# Nanobody design against a bacterial plasmid stabilization protein

Target, a bacterial plasmid stabilization protein: MYNLIVKKSVKKDIEDINRDDLQRIADNIRVLKFNPLPPGVKKIKKGKEFYYRLRQGNFRIGYRFDSTEKLIEIIYVRRRSERTYL

Starting nanobody, numbered sequentially rather than by an antibody scheme: QVQLQESGGGLVQAGGSLRLSCAASGNIDSIFLMGWYRQAPGKERELVASITLFGETDYADSVKGRFTISRDNAKNTVYLQMNSLKPEDTAVYYCAAQVAKEGQVISPRPEAMDYWGQGTQVTVSS

Every structure here, and every gain, loss or tie, is a computational estimate rather than a measurement.

## Trial 1

Is S30D+A100L+Q104G a gain or a loss for predicted binding? Seemingly a gain. Binder D30 forms a salt bridge with target K8, and L100 rests against target V6 and K8, where alanine hardly reached. Position 104 stays marginal, and binder I28 loses its backbone hydrogen bond to target K11. The added charge pairing and nonpolar surface plausibly help, though no replacement is tested alone. This variant becomes the parent.

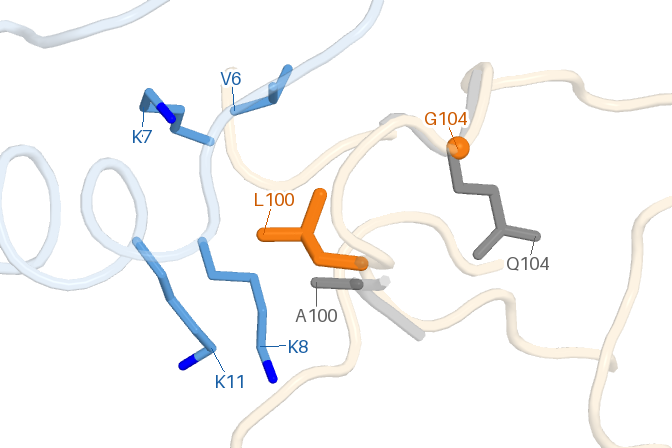
A100L+Q104G near target V6, K7, K8 and K11, with old side chains gray, new ones orange and target residues blue. Throughout, dashed lines are the polar contacts of just the one model drawn; the description keeps to bonds found in a majority of the models.

## Trial 2

How does D30S+V105I+I106P affect modelled recognition of the target? It suffers badly, and no reliable complex emerges. In the parent, D30 pairs with target K8, V105 lies against target N3 and I5, and I106 hydrogen-bonds backbone to backbone with target L4. Serine removes the charge, and proline, lacking an amide hydrogen, may disrupt the strand pairing, but the causes cannot be separated. The parent stays.

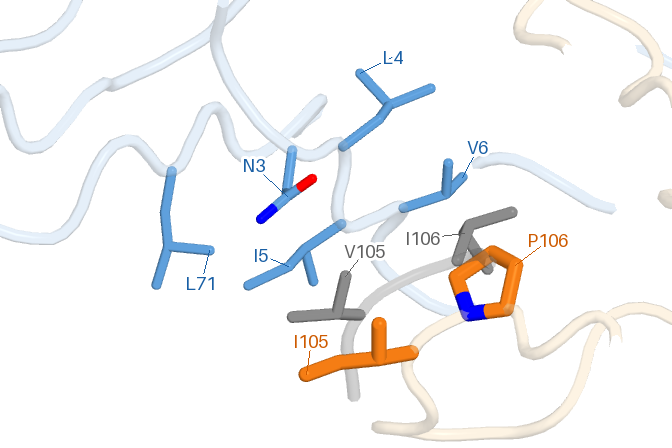
V105I+I106P beside target N3, L4, I5, V6 and L71.

## Trial 3

Does L53I strengthen predicted binding? No, binding gets weaker. Either side chain at this CDR2 position meets target K11 and I14. Elsewhere, binder F54 gains target A26 while binder E102 loses target K8. Isoleucine branches closer to the backbone and may shift the loop, but the contacts offer no clear explanation. The replacement is dropped.

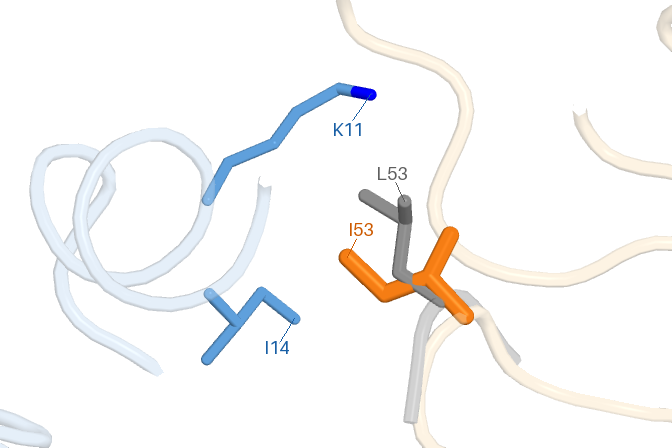
L53I beside target K11 and I14.

## Trial 4

Is predicted binding gained or reduced with I31Y+F54Y+G103L? Greatly reduced. The variant cannot be placed on the target with confidence. Parent residues I31 and G103 only graze the target, whereas F54 nestles against its nonpolar V10, I14 and I29. A hydroxyl may suit that patch poorly, or the added bulk at 31 and 103 may crowd the interface. The parent is kept.

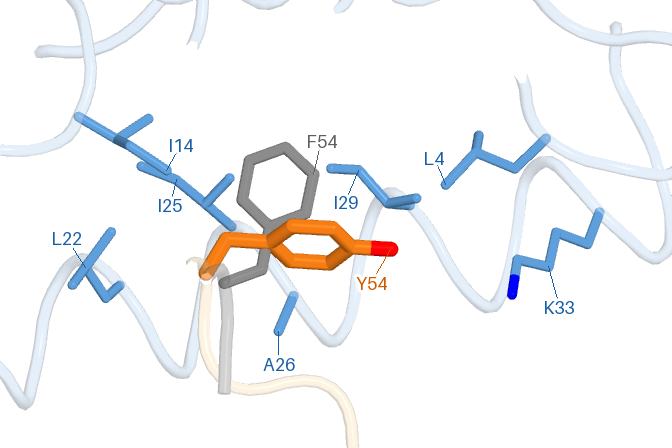
F54Y among target L4, I14, I25, A26 and I29.

## Trial 5

Does F32Y leave the expected affinity intact? No, it drops. Both rings at this CDR1 position lie against target V6, so the contacts do not account for the loss. The new hydroxyl may be awkwardly placed in this particular parent, which keeps F32.

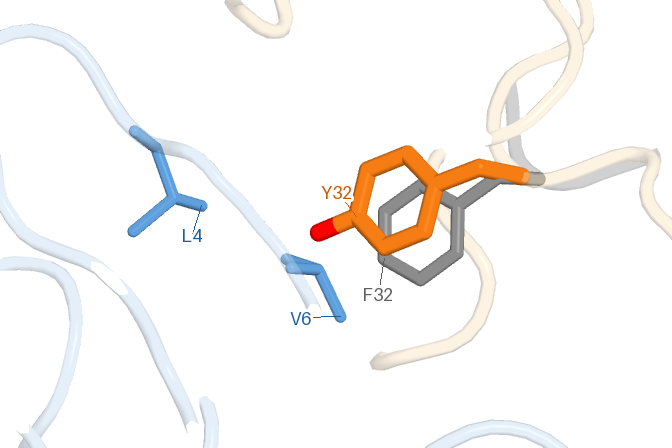
F32Y beside target L4 and V6.

## Trial 6

How would L53I+A112S change the modelled interaction? It would weaken it sharply. No dependable binding arrangement is found. Parent L53 touches target K11 and I14, while A112 in CDR3 has no lasting contact. Since L53I alone costs less, serine may add an indirect penalty, perhaps through loop shape. Neither is adopted.

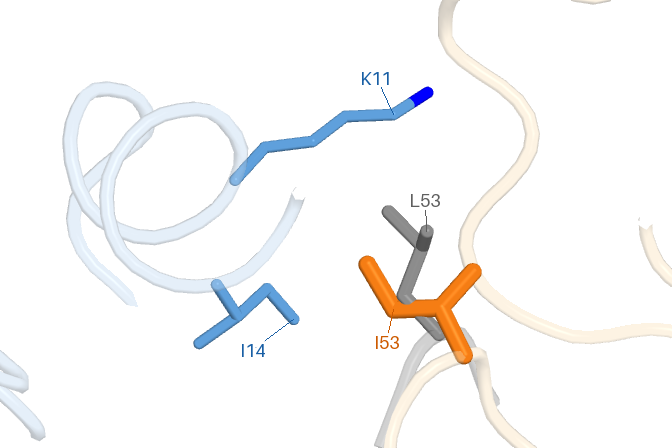
L53I next to target K11 and I14.

## Trial 7

Is F54E a gain or a loss for predicted binding? Seemingly a large loss. The parent's ring sits against V10, I14 and I29 on the target's helices, and with glutamate no convincing complex forms. Trading an aromatic ring for a charge in such greasy surroundings probably sacrifices packing and makes shedding water costly. F54 stays.

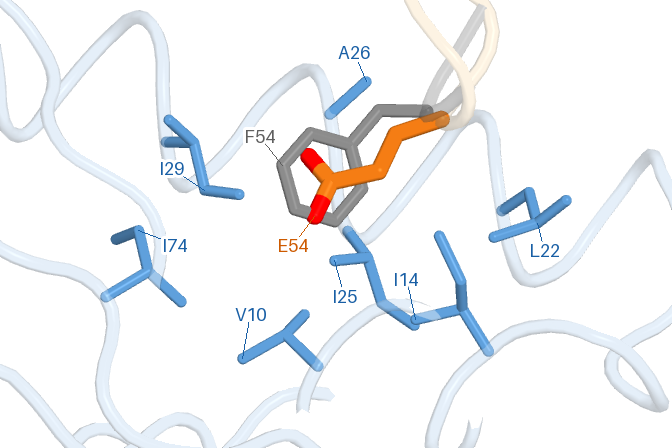
F54E, with the variant superimposed on the parent's bound position, near target V10, I14, I25 and I29.

## Trial 8

What does F32Y+L53I do to modelled recognition? Recognition suffers. Binder Y32 no longer holds steadily to target V6, while I53 retains target K11 and I14. The backbones of binder I28 and I31 gain hydrogen bonds to K11, and F54 reaches V6, but binder E102 loses target K8. The new contacts apparently fail to compensate, so the parent stands.

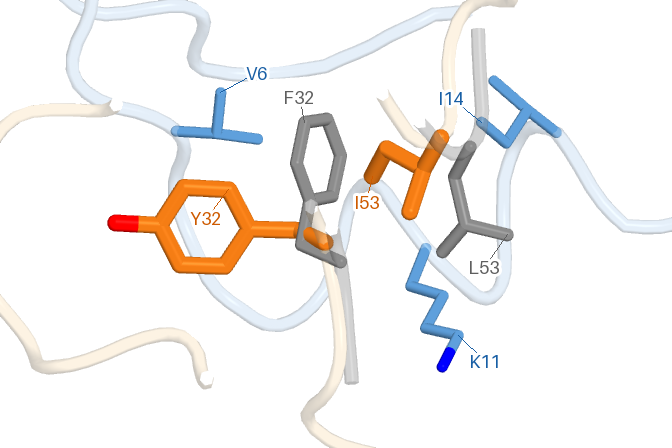
F32Y+L53I near target V6, K11 and I14.

## Trial 9

Does F54W+L100G strengthen predicted binding? No, it weakens it. Tryptophan keeps target I29 but trades V10 and I14 for L4, V6 and A26, suggesting that the larger ring sits differently. Glycine gives up leucine's packing against target V6 and K8, although binder F32 picks up K8 and K11. Either replacement could be responsible, and both are discarded.

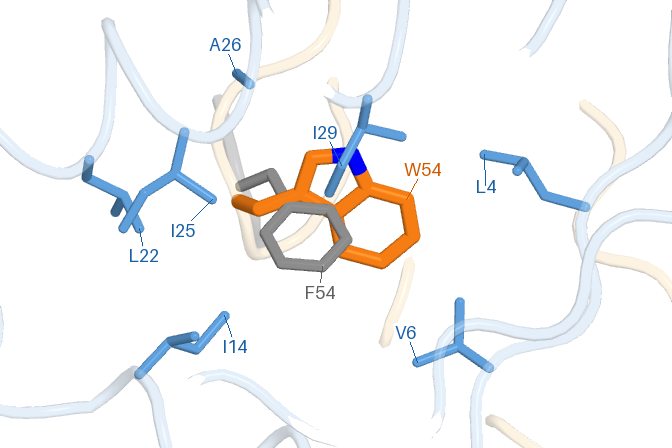
F54W among target L4, V6, I14, A26 and I29.

## Trial 10

Is predicted binding gained or reduced with L53I+I106V? Gained. Binder I53 still meets target K11 and I14, and V106 preserves both the backbone hydrogen bond and the packing with target L4. Binder I28 and I31 add backbone hydrogen bonds to K11.

Because L53I alone is a loss, valine appears to make the difference, at least alongside I53. This smaller, strand-friendly residue may let the loops settle better. The pair is carried into the new parent.

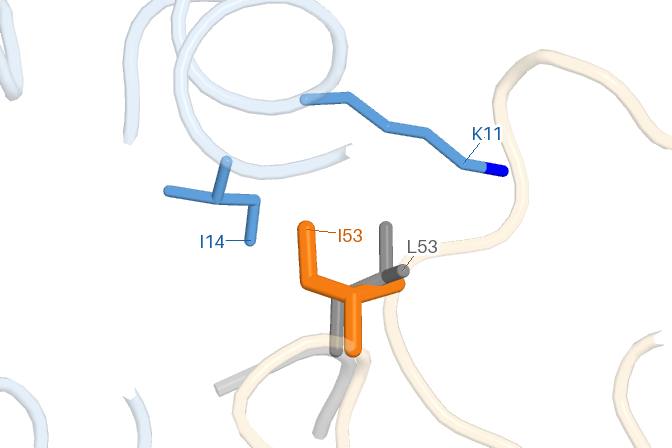
L53I against target K11 and I14.

## Trial 11

Does D30T+K101R leave the expected affinity intact? No, affinity drops. In this parent, D30 only brushes target K8 and K11, and threonine brushes K11 alone. Lysine and arginine at 101 both just skim K8, while binder F54 loses target I25. Removing a negative charge near two target lysines may hurt, though that replacement is not isolated. The parent remains.

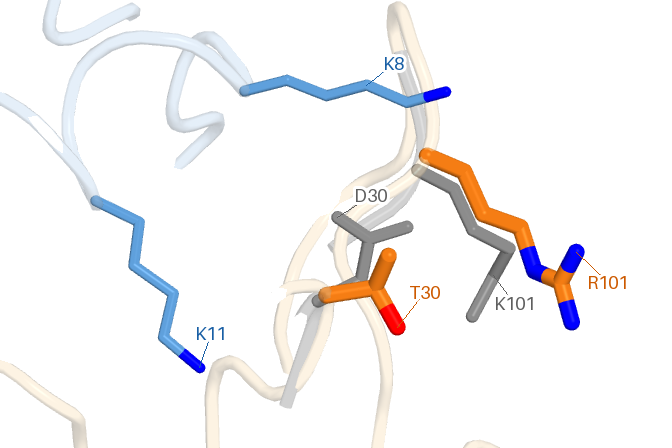
D30T+K101R near target K8 and K11.

## Trial 12

How would F54Y+G104N change the modelled interaction? It would weaken it. Tyrosine keeps target A26 and I29 but loses V10, I14 and I25, and N104, like glycine, scarcely reaches target L4 and I5. Binder E56 and T57 gain contacts with target R30, while I28 and I31 lose their hydrogen bonds to target K11. The hydroxyl may push the ring off its nonpolar patch, though asparagine could contribute. Neither is kept.

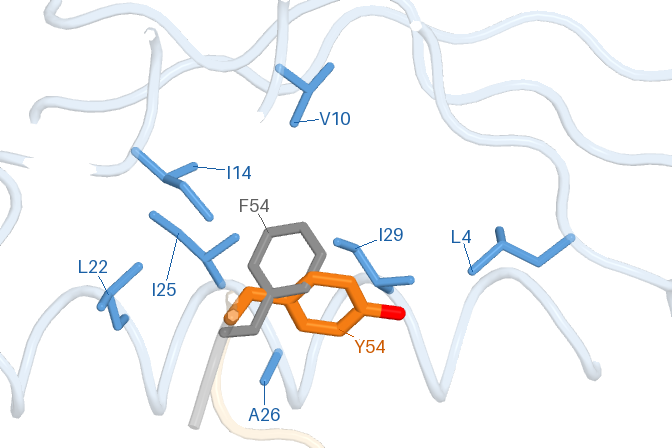
F54Y among target V10, I14, I25, A26 and I29.

## Trial 13

Is F32Y a gain or a loss for predicted binding in the present parent? Seemingly a gain. Tyrosine leans on target V6 just as phenylalanine does, so the contacts leave this unexplained. The same replacement loses in trial 5, before I53 and V106 are present, suggesting that its value depends on the other loops. Y32 joins the parent.

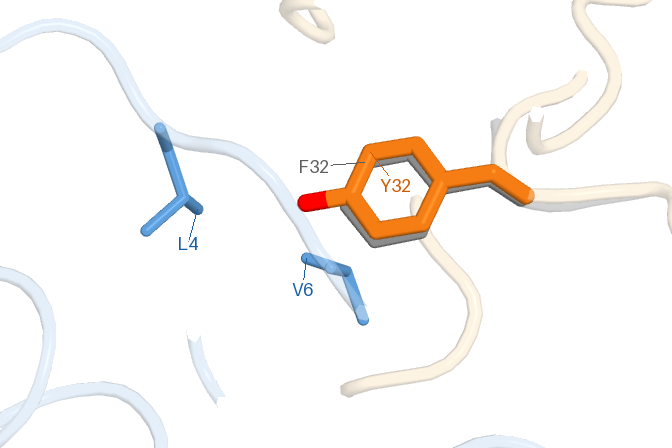
F32Y next to target L4 and V6.

## Trial 14

How does V105I affect modelled recognition? It looks essentially the same. Isoleucine in CDR3 keeps valine's contact with target N3 and also reaches target L71. There seems to be room for slightly more side chain, but little reward for it. The parent keeps V105.

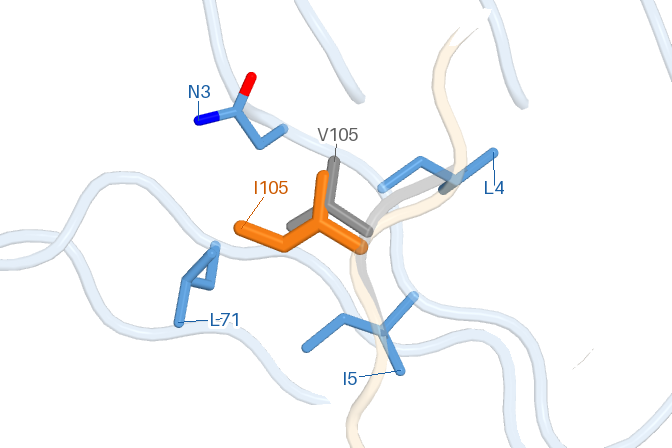
V105I beside target N3, L4, I5 and L71.

## Trial 15

Does D29S strengthen predicted binding? No, it stays about the same. Binder residue 29 hydrogen-bonds to target K11 through its backbone, which serine supplies as well as aspartate. The charge here therefore seems dispensable. The parent keeps D29.

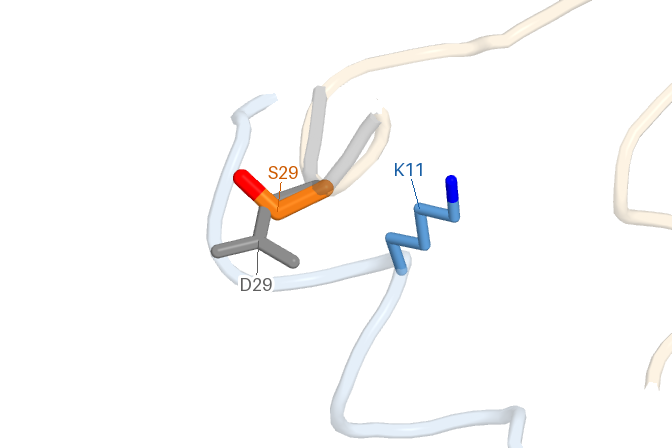
D29S beside target K11.

## Trial 16

Is predicted binding gained or reduced with V105W? Greatly reduced. Tryptophan touches target I5 and L71 in addition to valine's partner N3, so more contact need not mean a better fit. Its bulk may strain the neighbouring backbone pairing between binder V106 and target L4, although the contacts do not show this. The parent stays.

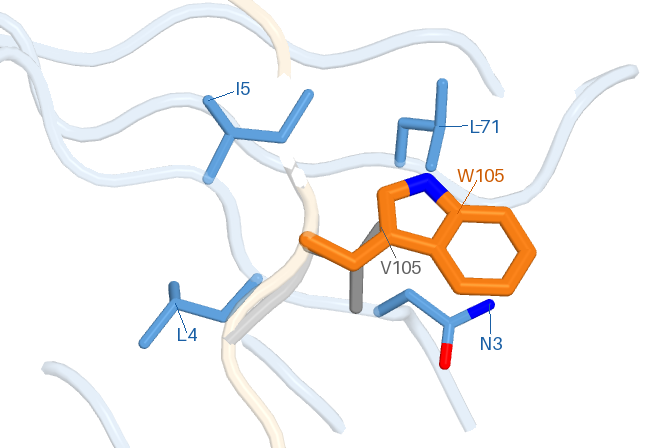
V105W beside target N3, L4, I5 and L71.

## The best design and what the target favors

The best design comes from trial 13 and carries S30D+F32Y+L53I+A100L+Q104G+I106V. It is predicted to bind far better than the starting nanobody, with a confidently modelled interface.

Its sequence: QVQLQESGGGLVQAGGSLRLSCAASGNIDDIYLMGWYRQAPGKERELVASITIFGETDYADSVKGRFTISRDNAKNTVYLQMNSLKPEDTAVYYCAAQVLKEGGVVSPRPEAMDYWGQGTQVTVSS

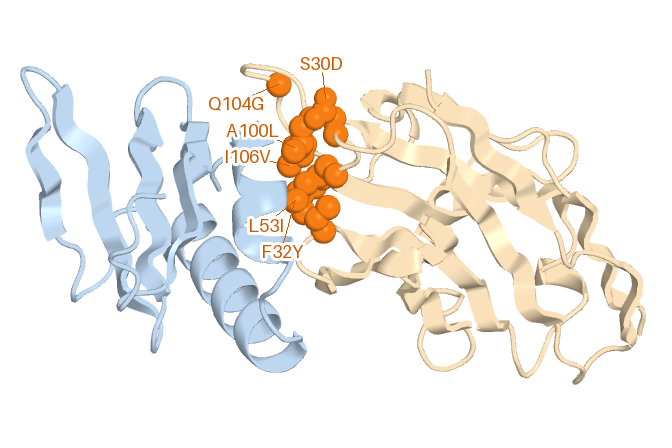
The whole final complex, with the target pale blue, the binder pale orange and side chains that differ from the start as orange spheres.

The predictions favor phenylalanine at binder 54, against target V10, I14, I25 and I29, with I53 alongside on K11 and I14. Glutamate at 54 is strongly disfavored, and every variant with tyrosine or tryptophan there also loses, though always with other replacements present.

Along the target's first strand, they favor valine at binder 106, paired through its backbone with L4, and a modest branched residue at 105 against N3. Binder L100 and Y32 cover target V6. Avoid tryptophan at 105, and treat proline at 106 with suspicion.

The target's basic residues are met by acids and backbone. Binder D30 forms a salt bridge with target K8, binder E56 forms one with target R30, and the backbones of binder 28, 29 and 31 hydrogen-bond to target K11. Finally, the predictions favor I53 and Y32 only in designs that also carry V106, so these positions are best judged together.